The starting design is a 92-residue minibinder set against nitrate reductase from Bradyrhizobium; the target sequence may represent just one domain of that protein.

Target: MRRRVQRTGYPQAVQELKLQTQKLLGLSDDVTVSVSELTCREPGCPDVETVVAILRDGEKPTIARIHKSIPDVTLDELKAAFDLRPRT

Starting design: QNPNGAISANDVDEIVEIHRPAVRSLARAVKGEPDPGLSIRETKRLIRMVDAAKARLAATGEVRDPHFSPAFVRTMLNQAKRMLRMLLKMLQ

A model of the two together, with the target as the first chain:
């Protein structure tokens, strides 16, 4: 039996993370940001993963993975997933 | 005409479930994994399903789920199609 999509807050959480990503990376409106939550349901594999994909025409997509559900992703984790760190 | 025009709550579930394998397979392909999880045939089929849902949404403007706006559903469909098209190019 296919599990139904969680409805409460899902569109808002997706849009919020999309906007954070656009701001963090300085993306123009013509760049597509896709935010998705992937889960593993097999025994011993209760992984939850957020995938943020940056899609530009004619370019290889940039993929960031965070091992949390979408609402739990922090700004620091988003920065780390895109390899954005302070200068040292 | 048949009420297949409006996007039902079950249709929203199906649209999200197209979006997930599209993302998973694209991510695998970008990473260079030998089996991204979708074939060329499966990817083309998912594109056709997305296009059919887009046409229904354009014709009716209606989503029968209080949690999902037509604008959000349209965005999910456009993103899914873009990811599937990119995946298809990588598979060919």
């Amino acid at each position: 039996m296919r599990r139904r999509v969680q409805r409460t807050g899902y569109p808002q959480a997706v849009q919020e993370l999309k906007l954070q990503t656009q701001k963090l990376l300085g993306l123009s409106d013509d760049v597509t940001v896709s935010v998705s939550e992937l889960t593993c349901r097999e025994p011993g594999c209760p992984d939850v993963e957020t995938v943020v994909a940056i899609l530009r025409d004619g370019e290889k997509p940039t993929i960031a993975r965070i091992h949390k559900s979408i609402p739990d992703v922090t700004l620091d984790e988003l920065k780390a997933a895109f390899d954005l760190r302070p200068r040292t | 005409q048949n009420p297949n025009g409006a996007i039902s709550a079950n249709d929203v579930d199906e649209i999200v479930e197209i979006h997930r394998p599209a993302v998973r397979s694209l991510a695998r392909a970008v990473k260079g994994e030998p089996d991204p999880g979708l074939s060329i045939r499966e990817t083309k089929r998912l594109i056709r399903m997305v296009d059919a849902a887009k046409a229904r949404l354009a014709a009716t403007g209606e989503v029968r789920d209080p949690h999902f706006s037509p604008a959000f559903v349209r965005t999910m469909l456009n993103q899914a199609k873009r990811m599937l098209r990119m995946l298809l190019k990588m598979l060919q």

The binder lays its first and third helices across the target's strands, with V23, A27, M83 and M86 meeting a surface that includes target V51, L55 and I63. At one end, binder L26 and V30 rest on target P61. At the other, binder D13 and the loop residues D65, H67 and F68 gather around target R7, while binder F72 leans on a target helix.

All structures and effects described here are computed rather than measured, and come from comparing predicted interfaces. Each candidate is made from, and judged against, the best design so far, called the reference. Target residues are always labelled as such; all others belong to the binder.

The first candidate pairs D13→F with F72→V, and the predicted outcome for binding is a steep decline. In the reference, D13 on the first helix forms a salt bridge with target R7 and hydrogen-bonds to the backbone of target V5, while F72 on the third helix covers target P11 and V14. Phenylalanine cannot supply those polar interactions, and valine has less reach than an aromatic ring. The candidate cannot be placed reliably on the target, and either mutation could be responsible.

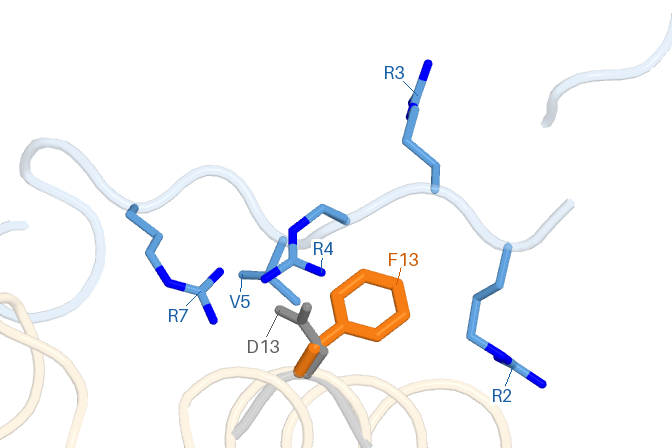
D13→F laid onto the reference pose, with the old side chain in gray, the new one in orange and target residues, including R4, V5 and R7, in blue. Only one of the repeated predictions is pictured each time, with dashes for its possible hydrogen bonds; some don't hold up in repeat predictions, and the text doesn't count them.

The predicted affinity of the A9→R variant comes out far behind that of the reference. A9, in the first helix, hydrogen-bonds to target R7 through its backbone. Arginine instead brings a positive charge near target R4 and R7, making repulsion the likely cause. The hydrogen bonds from D13 to target V5 and from V30 to target K60 also disappear.

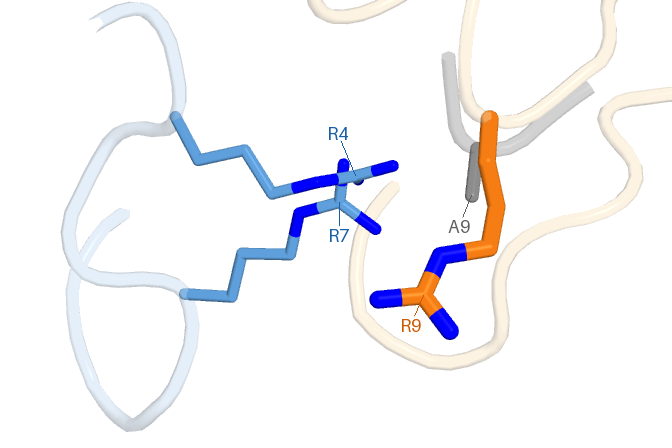
A9→R beside target R4 and R7.

Carrying F68→L, the binder is expected to be severely impaired in binding. The loop phenylalanine lies against target R7, Y10 and P11, whereas leucine reaches only the proline, and several contacts elsewhere drop away. Hydrophobic character alone seems insufficient here, probably because a broad, flat ring is needed to span the patch.

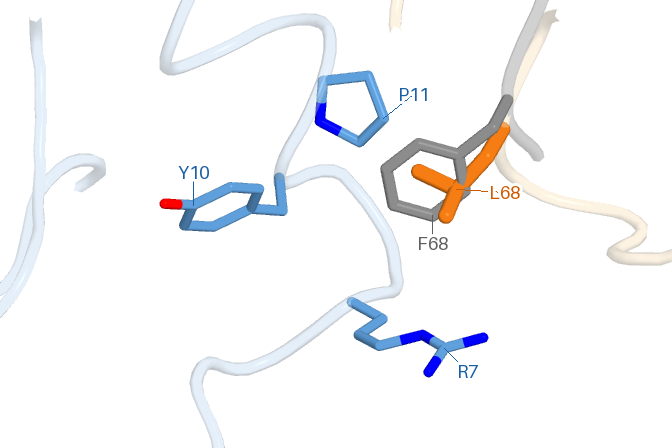
F68→L with target R7, Y10 and P11.

The D65→L candidate is modelled as much looser than the reference. The mutation removes the loop carboxylate that pairs with target R7, and no dependable bound arrangement emerges. The lost charge or a poor fit of leucine in the loop could be to blame, but there are no new contacts from which to judge.

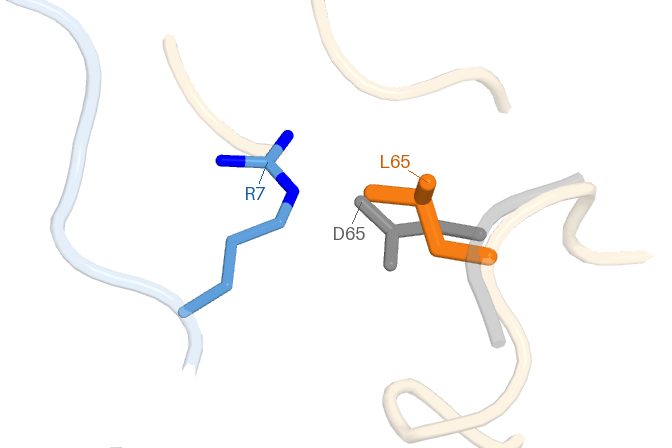
D65→L laid onto the reference pose, next to target R7.

With R20→F in the first helix, predicted binding declines sharply. Phenylalanine still touches target L38 but gives up the arginine's hydrogen bond to the backbone of target E37. Neighbouring H19 and V23 also lose their hold on target S36, which suggests that the bulky, nonpolar ring disturbs how the helix sits along the strand.

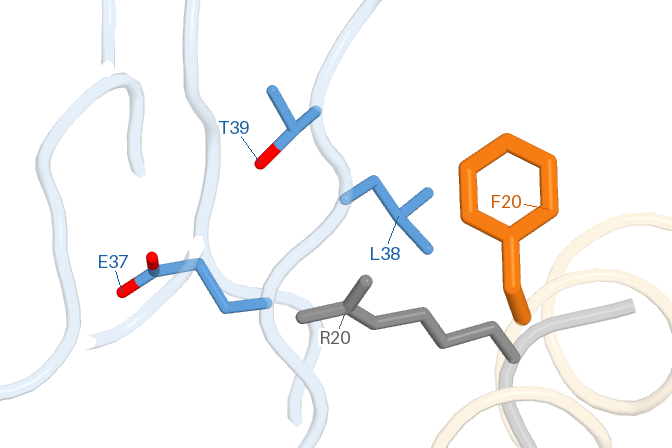
R20→F against target E37, L38 and T39.

In computed affinity, the Q79→E variant comes out ahead of the reference. On the third helix, glutamine contacts target T32 and S34 and hydrogen-bonds to the backbone of target V33. Glutamate has nearly the same shape, but forms a salt bridge with target K18 and a hydrogen bond with target S34. Pairing with the lysine plausibly accounts for the gain, and this candidate becomes the reference.

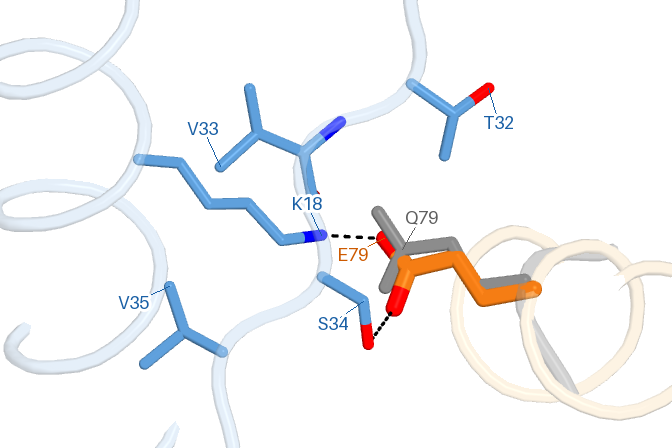
Q79→E with target K18, T32, V33 and S34.

Bearing V16→L and L26→P, the binder is greatly weakened in predicted binding. V16 has no persistent target contact in the current reference, while L26 rests on target P61. Proline lacks the backbone amide hydrogen that a helix relies on and may distort the first helix. The candidate has no reliable placement, however, and a cost from the larger residue at position 16 cannot be excluded.

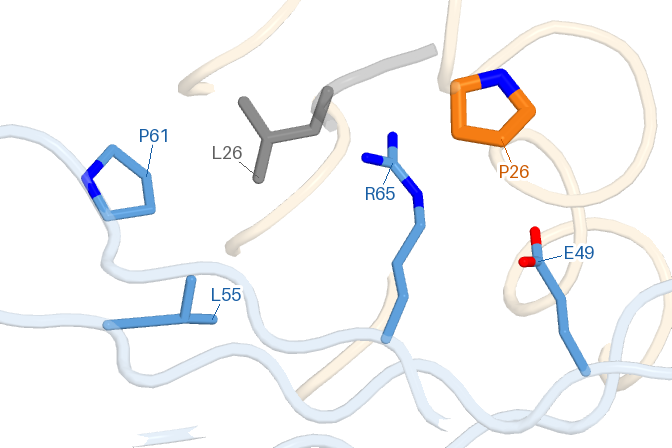
L26→P laid onto the reference pose, near target L55, P61 and R65.

The candidate combining R20→Q and R82→L is predicted to bind about on par with the reference, which is retained. Glutamine preserves the backbone hydrogen bond to target E37 and the contact with target L38. On the third helix, leucine gives up the arginine's salt bridge to target D57 and hydrogen bonds to target T32 and L55, yet lies against both of the latter. Nonpolar contact may make up for polar bonds that compete with water.

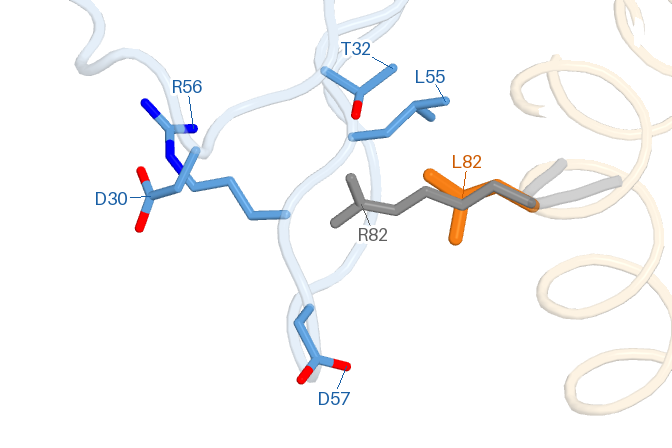
R82→L among target T32, L55 and D57.

Introducing L26→Y together with F72→L brings a large decline in modelled binding. Tyrosine extends the contact at position 26 from target P61 to target L55 and I63, while R82 loses its hydrogen bond to the backbone of target L55. Leucine at 72 keeps target P11 but no longer reaches target V14 or Q15. Crowding at the first site and thinner coverage at the second are both plausible causes.

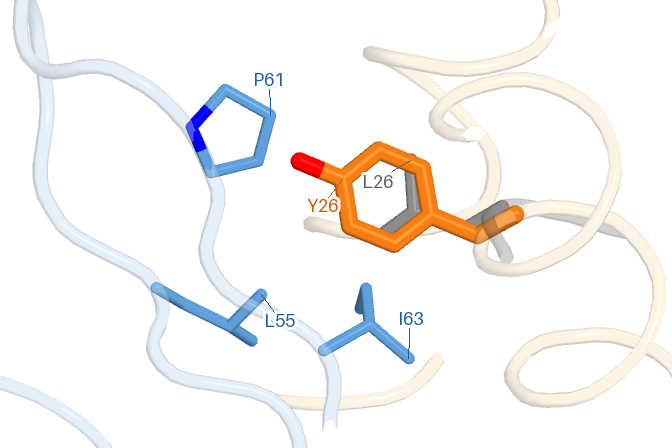
L26→Y against target L55, P61 and I63.

The expected affinity of the variant with E79→K and R82→M falls behind that of the reference. Lysine hydrogen-bonds to the backbone of target V33, but replaces the salt bridge to target K18 with a like-charge encounter. Methionine lies against target T32 and L55 without the arginine's polar bonds. Because a similar exchange at 82 appears tolerated with leucine, the charge reversal is the likelier cause, though it is not isolated.

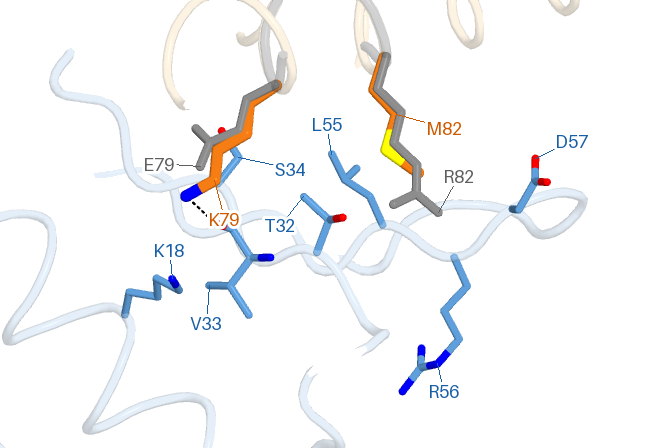
E79→K and R82→M with target K18, T32, S34, L55 and D57.

Carrying R20→Q alone, the binder is essentially unchanged in predicted binding, and the mutation is not kept. Glutamine again matches the arginine's contacts with the backbone of target E37 and with target L38. A positive charge therefore seems unnecessary at this position.

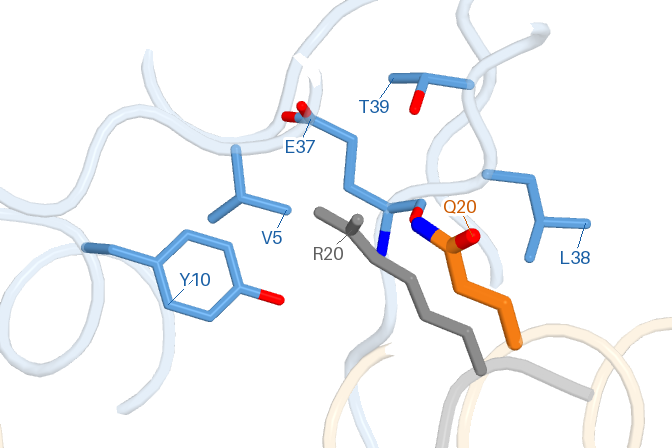
R20→Q alongside target E37, L38 and T39.

A candidate with R20→H and K31→Q is modelled as roughly level with the reference and does not replace it. Histidine maintains the contacts with target E37 and L38. At the end of the first helix, glutamine removes a positive charge from beside target R65 and hydrogen-bonds to it, and binder E33 gains a salt bridge to the same arginine. These contacts look favorable and do not explain the flat result.

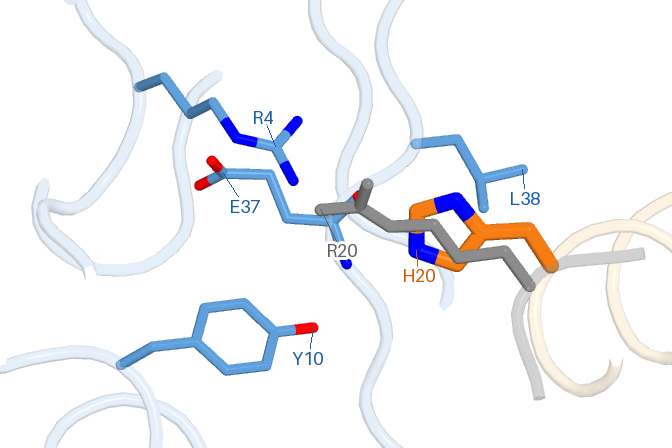
R20→H near target Y10, E37 and L38.

When D65→E is combined with E79→K, the predicted outcome is a large drop in binding. Glutamate at 65 retains the salt bridge to target R7. Lysine at 79 again faces the like charge of target K18, and R82 loses its hydrogen bond to the backbone of target L55. Repulsion probably contributes, but the loss exceeds that of the earlier lysine candidate, so the longer acid in the loop may have a cost of its own.

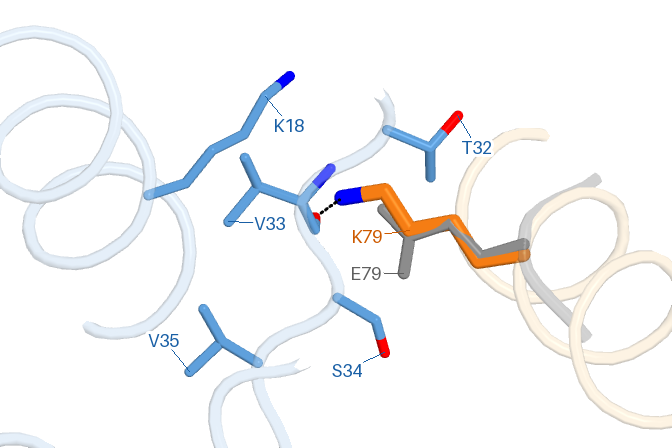
E79→K with target K18, T32, V33 and S34.

The computed affinity of the variant with D65→E and E79→Y trails the reference by a wide margin. Tyrosine puts a large neutral ring where glutamate pairs with target K18, and the acid facing target R7 is again lengthened. The complex is too uncertain for new contacts to be read, and the two effects cannot be separated.

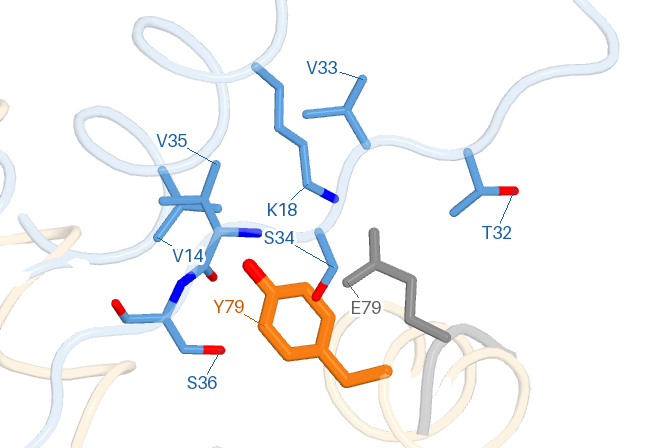
E79→Y laid onto the reference pose, near target V14, K18 and S34.

With R20→N, the binder is expected to bind about as well as before, and the reference stands. The shorter amide stays against target L38 but lacks the hydrogen bond to the backbone of target E37. That bond thus appears dispensable, and the earlier penalty for phenylalanine more likely reflects its bulk or lack of polarity.

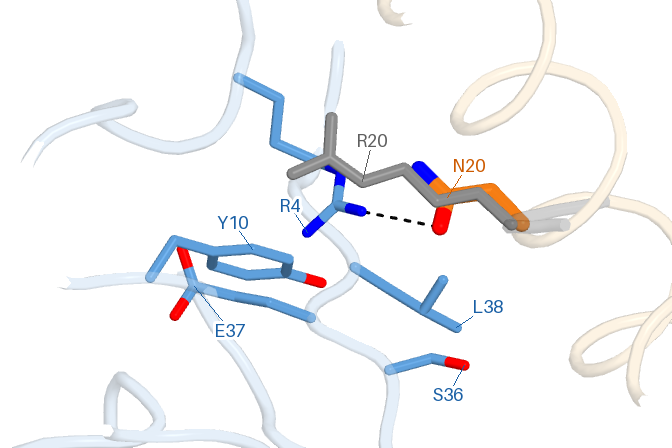
R20→N beside target S36, E37 and L38.

The candidate with K31→E and H67→W is predicted to be tighter than the reference. Glutamate turns a like-charge approach to target R65 into a salt bridge. In the loop, histidine touches target R7 and T8, whereas tryptophan here touches only the threonine. The charge pairing is the more evident explanation, but neither mutation is tested alone. Both are carried into the new reference.

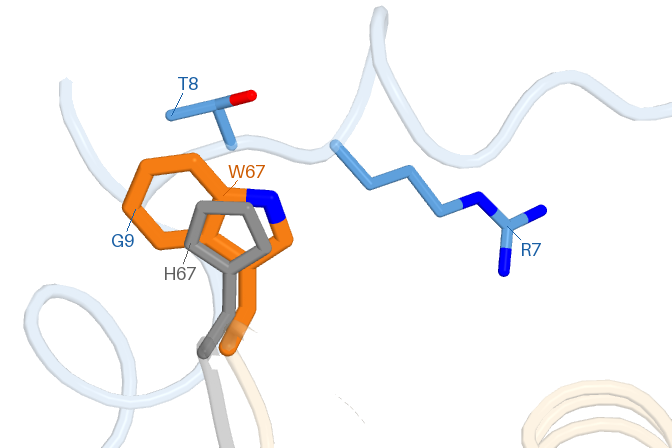
H67→W next to target R7, T8 and G9.

Making P21→D and V23→M in the first helix yields an improvement in predicted binding. Proline has no lasting target contact, while aspartate forms a salt bridge with target R41 and may also suit the helical backbone better. Valine touches target S36 and V51; the longer, flexible methionine keeps these and spreads onto target S34, V35 and A53, although M83 loses contact with target S34. Either mutation or both may supply the gain, and the pair joins the reference.

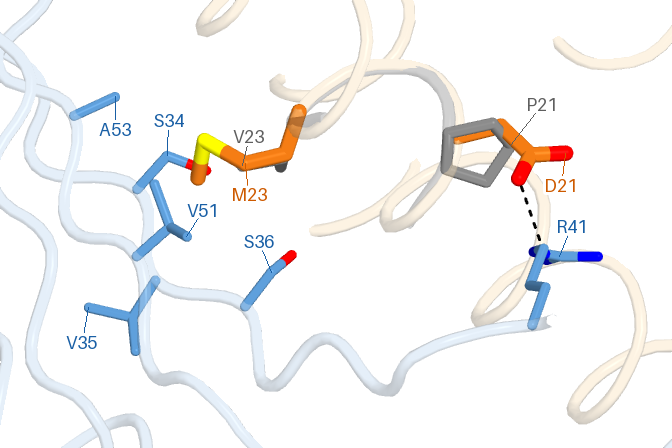
V23→M and P21→D with target S34, V35, S36, R41, V51 and A53.

The modelled affinity of the D65→V variant comes out about even with the reference, so aspartate stays. Valine makes no sustained target contact, and both D65's and D13's salt bridges to target R7 vanish, as do the contacts of F68 with target R7 and Y10. Meanwhile W67 gains contacts with target Q6 and P11 and a hydrogen bond to the backbone of target R7. This rearrangement may compensate in a way unavailable to the earlier leucine candidate, which has histidine at 67, but both the substitution and the background differ.

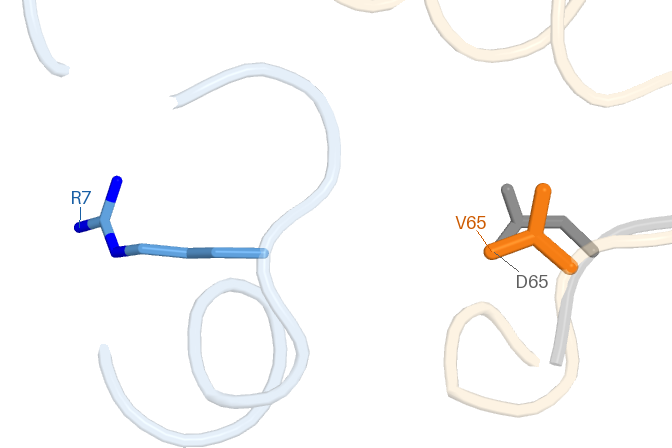
D65→V beside target R7.

Carrying D13→E and V30→L, the binder shows little change in predicted binding, and neither mutation is adopted. Glutamate keeps the salt bridges that aspartate makes with target R4 and R7. Leucine covers target K60, P61 and I63 as valine does, although the backbone hydrogen bond to target K60 is lost and L26 leaves target P61. Preserving charge at one site and hydrophobicity at the other seems sufficient.

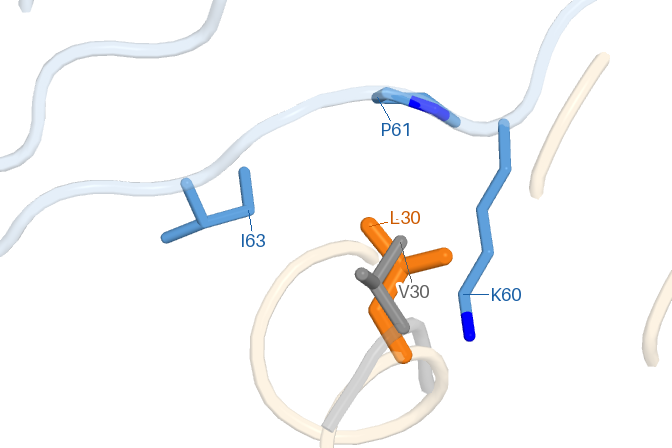
V30→L against target K60, P61 and I63.

The best design overall carries P21→D, V23→M, K31→E, H67→W and Q79→E. It is predicted to bind far better than the starting design, and its interface is modelled with confidence.

Final design: QNPNGAISANDVDEIVEIHRDAMRSLARAVEGEPDPGLSIRETKRLIRMVDAAKARLAATGEVRDPWFSPAFVRTMLNEAKRMLRMLLKMLQ

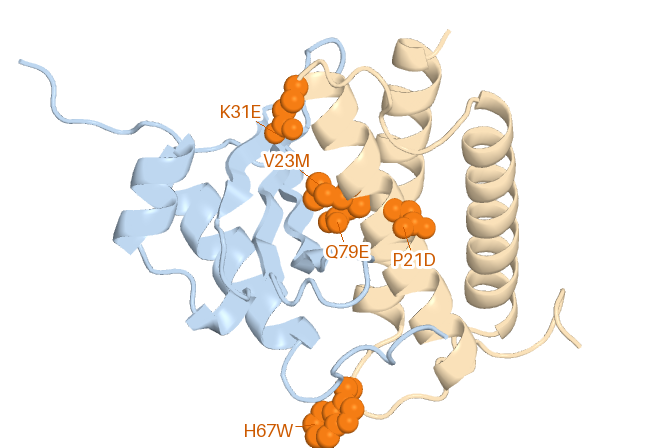
The whole final complex, with the target in pale blue, the binder in pale orange and the side chains that differ from the start as orange spheres.

The predictions favor a binder that surrounds a hydrophobic contact surface with acids facing the target's basic residues. The clearest case is glutamate at 79, opposite target K18. Glutamate at 31 and aspartate at 21, opposite target R65 and R41, fit the same pattern, although each is assessed only with a partner mutation. Either acid at 13 can engage target R4 and R7. Aspartate is the safest choice at 65, even though valine is tolerated in the final background.

For nonpolar contact, the favored arrangement has phenylalanine at 68 over target R7, Y10 and P11 and, on less direct evidence, phenylalanine at 72 along the target helix, tryptophan at 67 and methionine at 23 across the strands. Aliphatic residues at 26 and 30 cover the region around target P61. Position 20 accepts a range of polar side chains, and position 82 appears to accept leucine as well as arginine.

The predictions argue against positive charge at 9 or 79, trading the ring at 68 for leucine, phenylalanine at 20 and, at least in the starting background, leucine at 65. Proline or tyrosine at 26, smaller residues at 72, phenylalanine at 13, glutamate at 65 and tyrosine at 79 occur only in pairs with much weaker predicted binding, and are best avoided even though their individual costs are unresolved.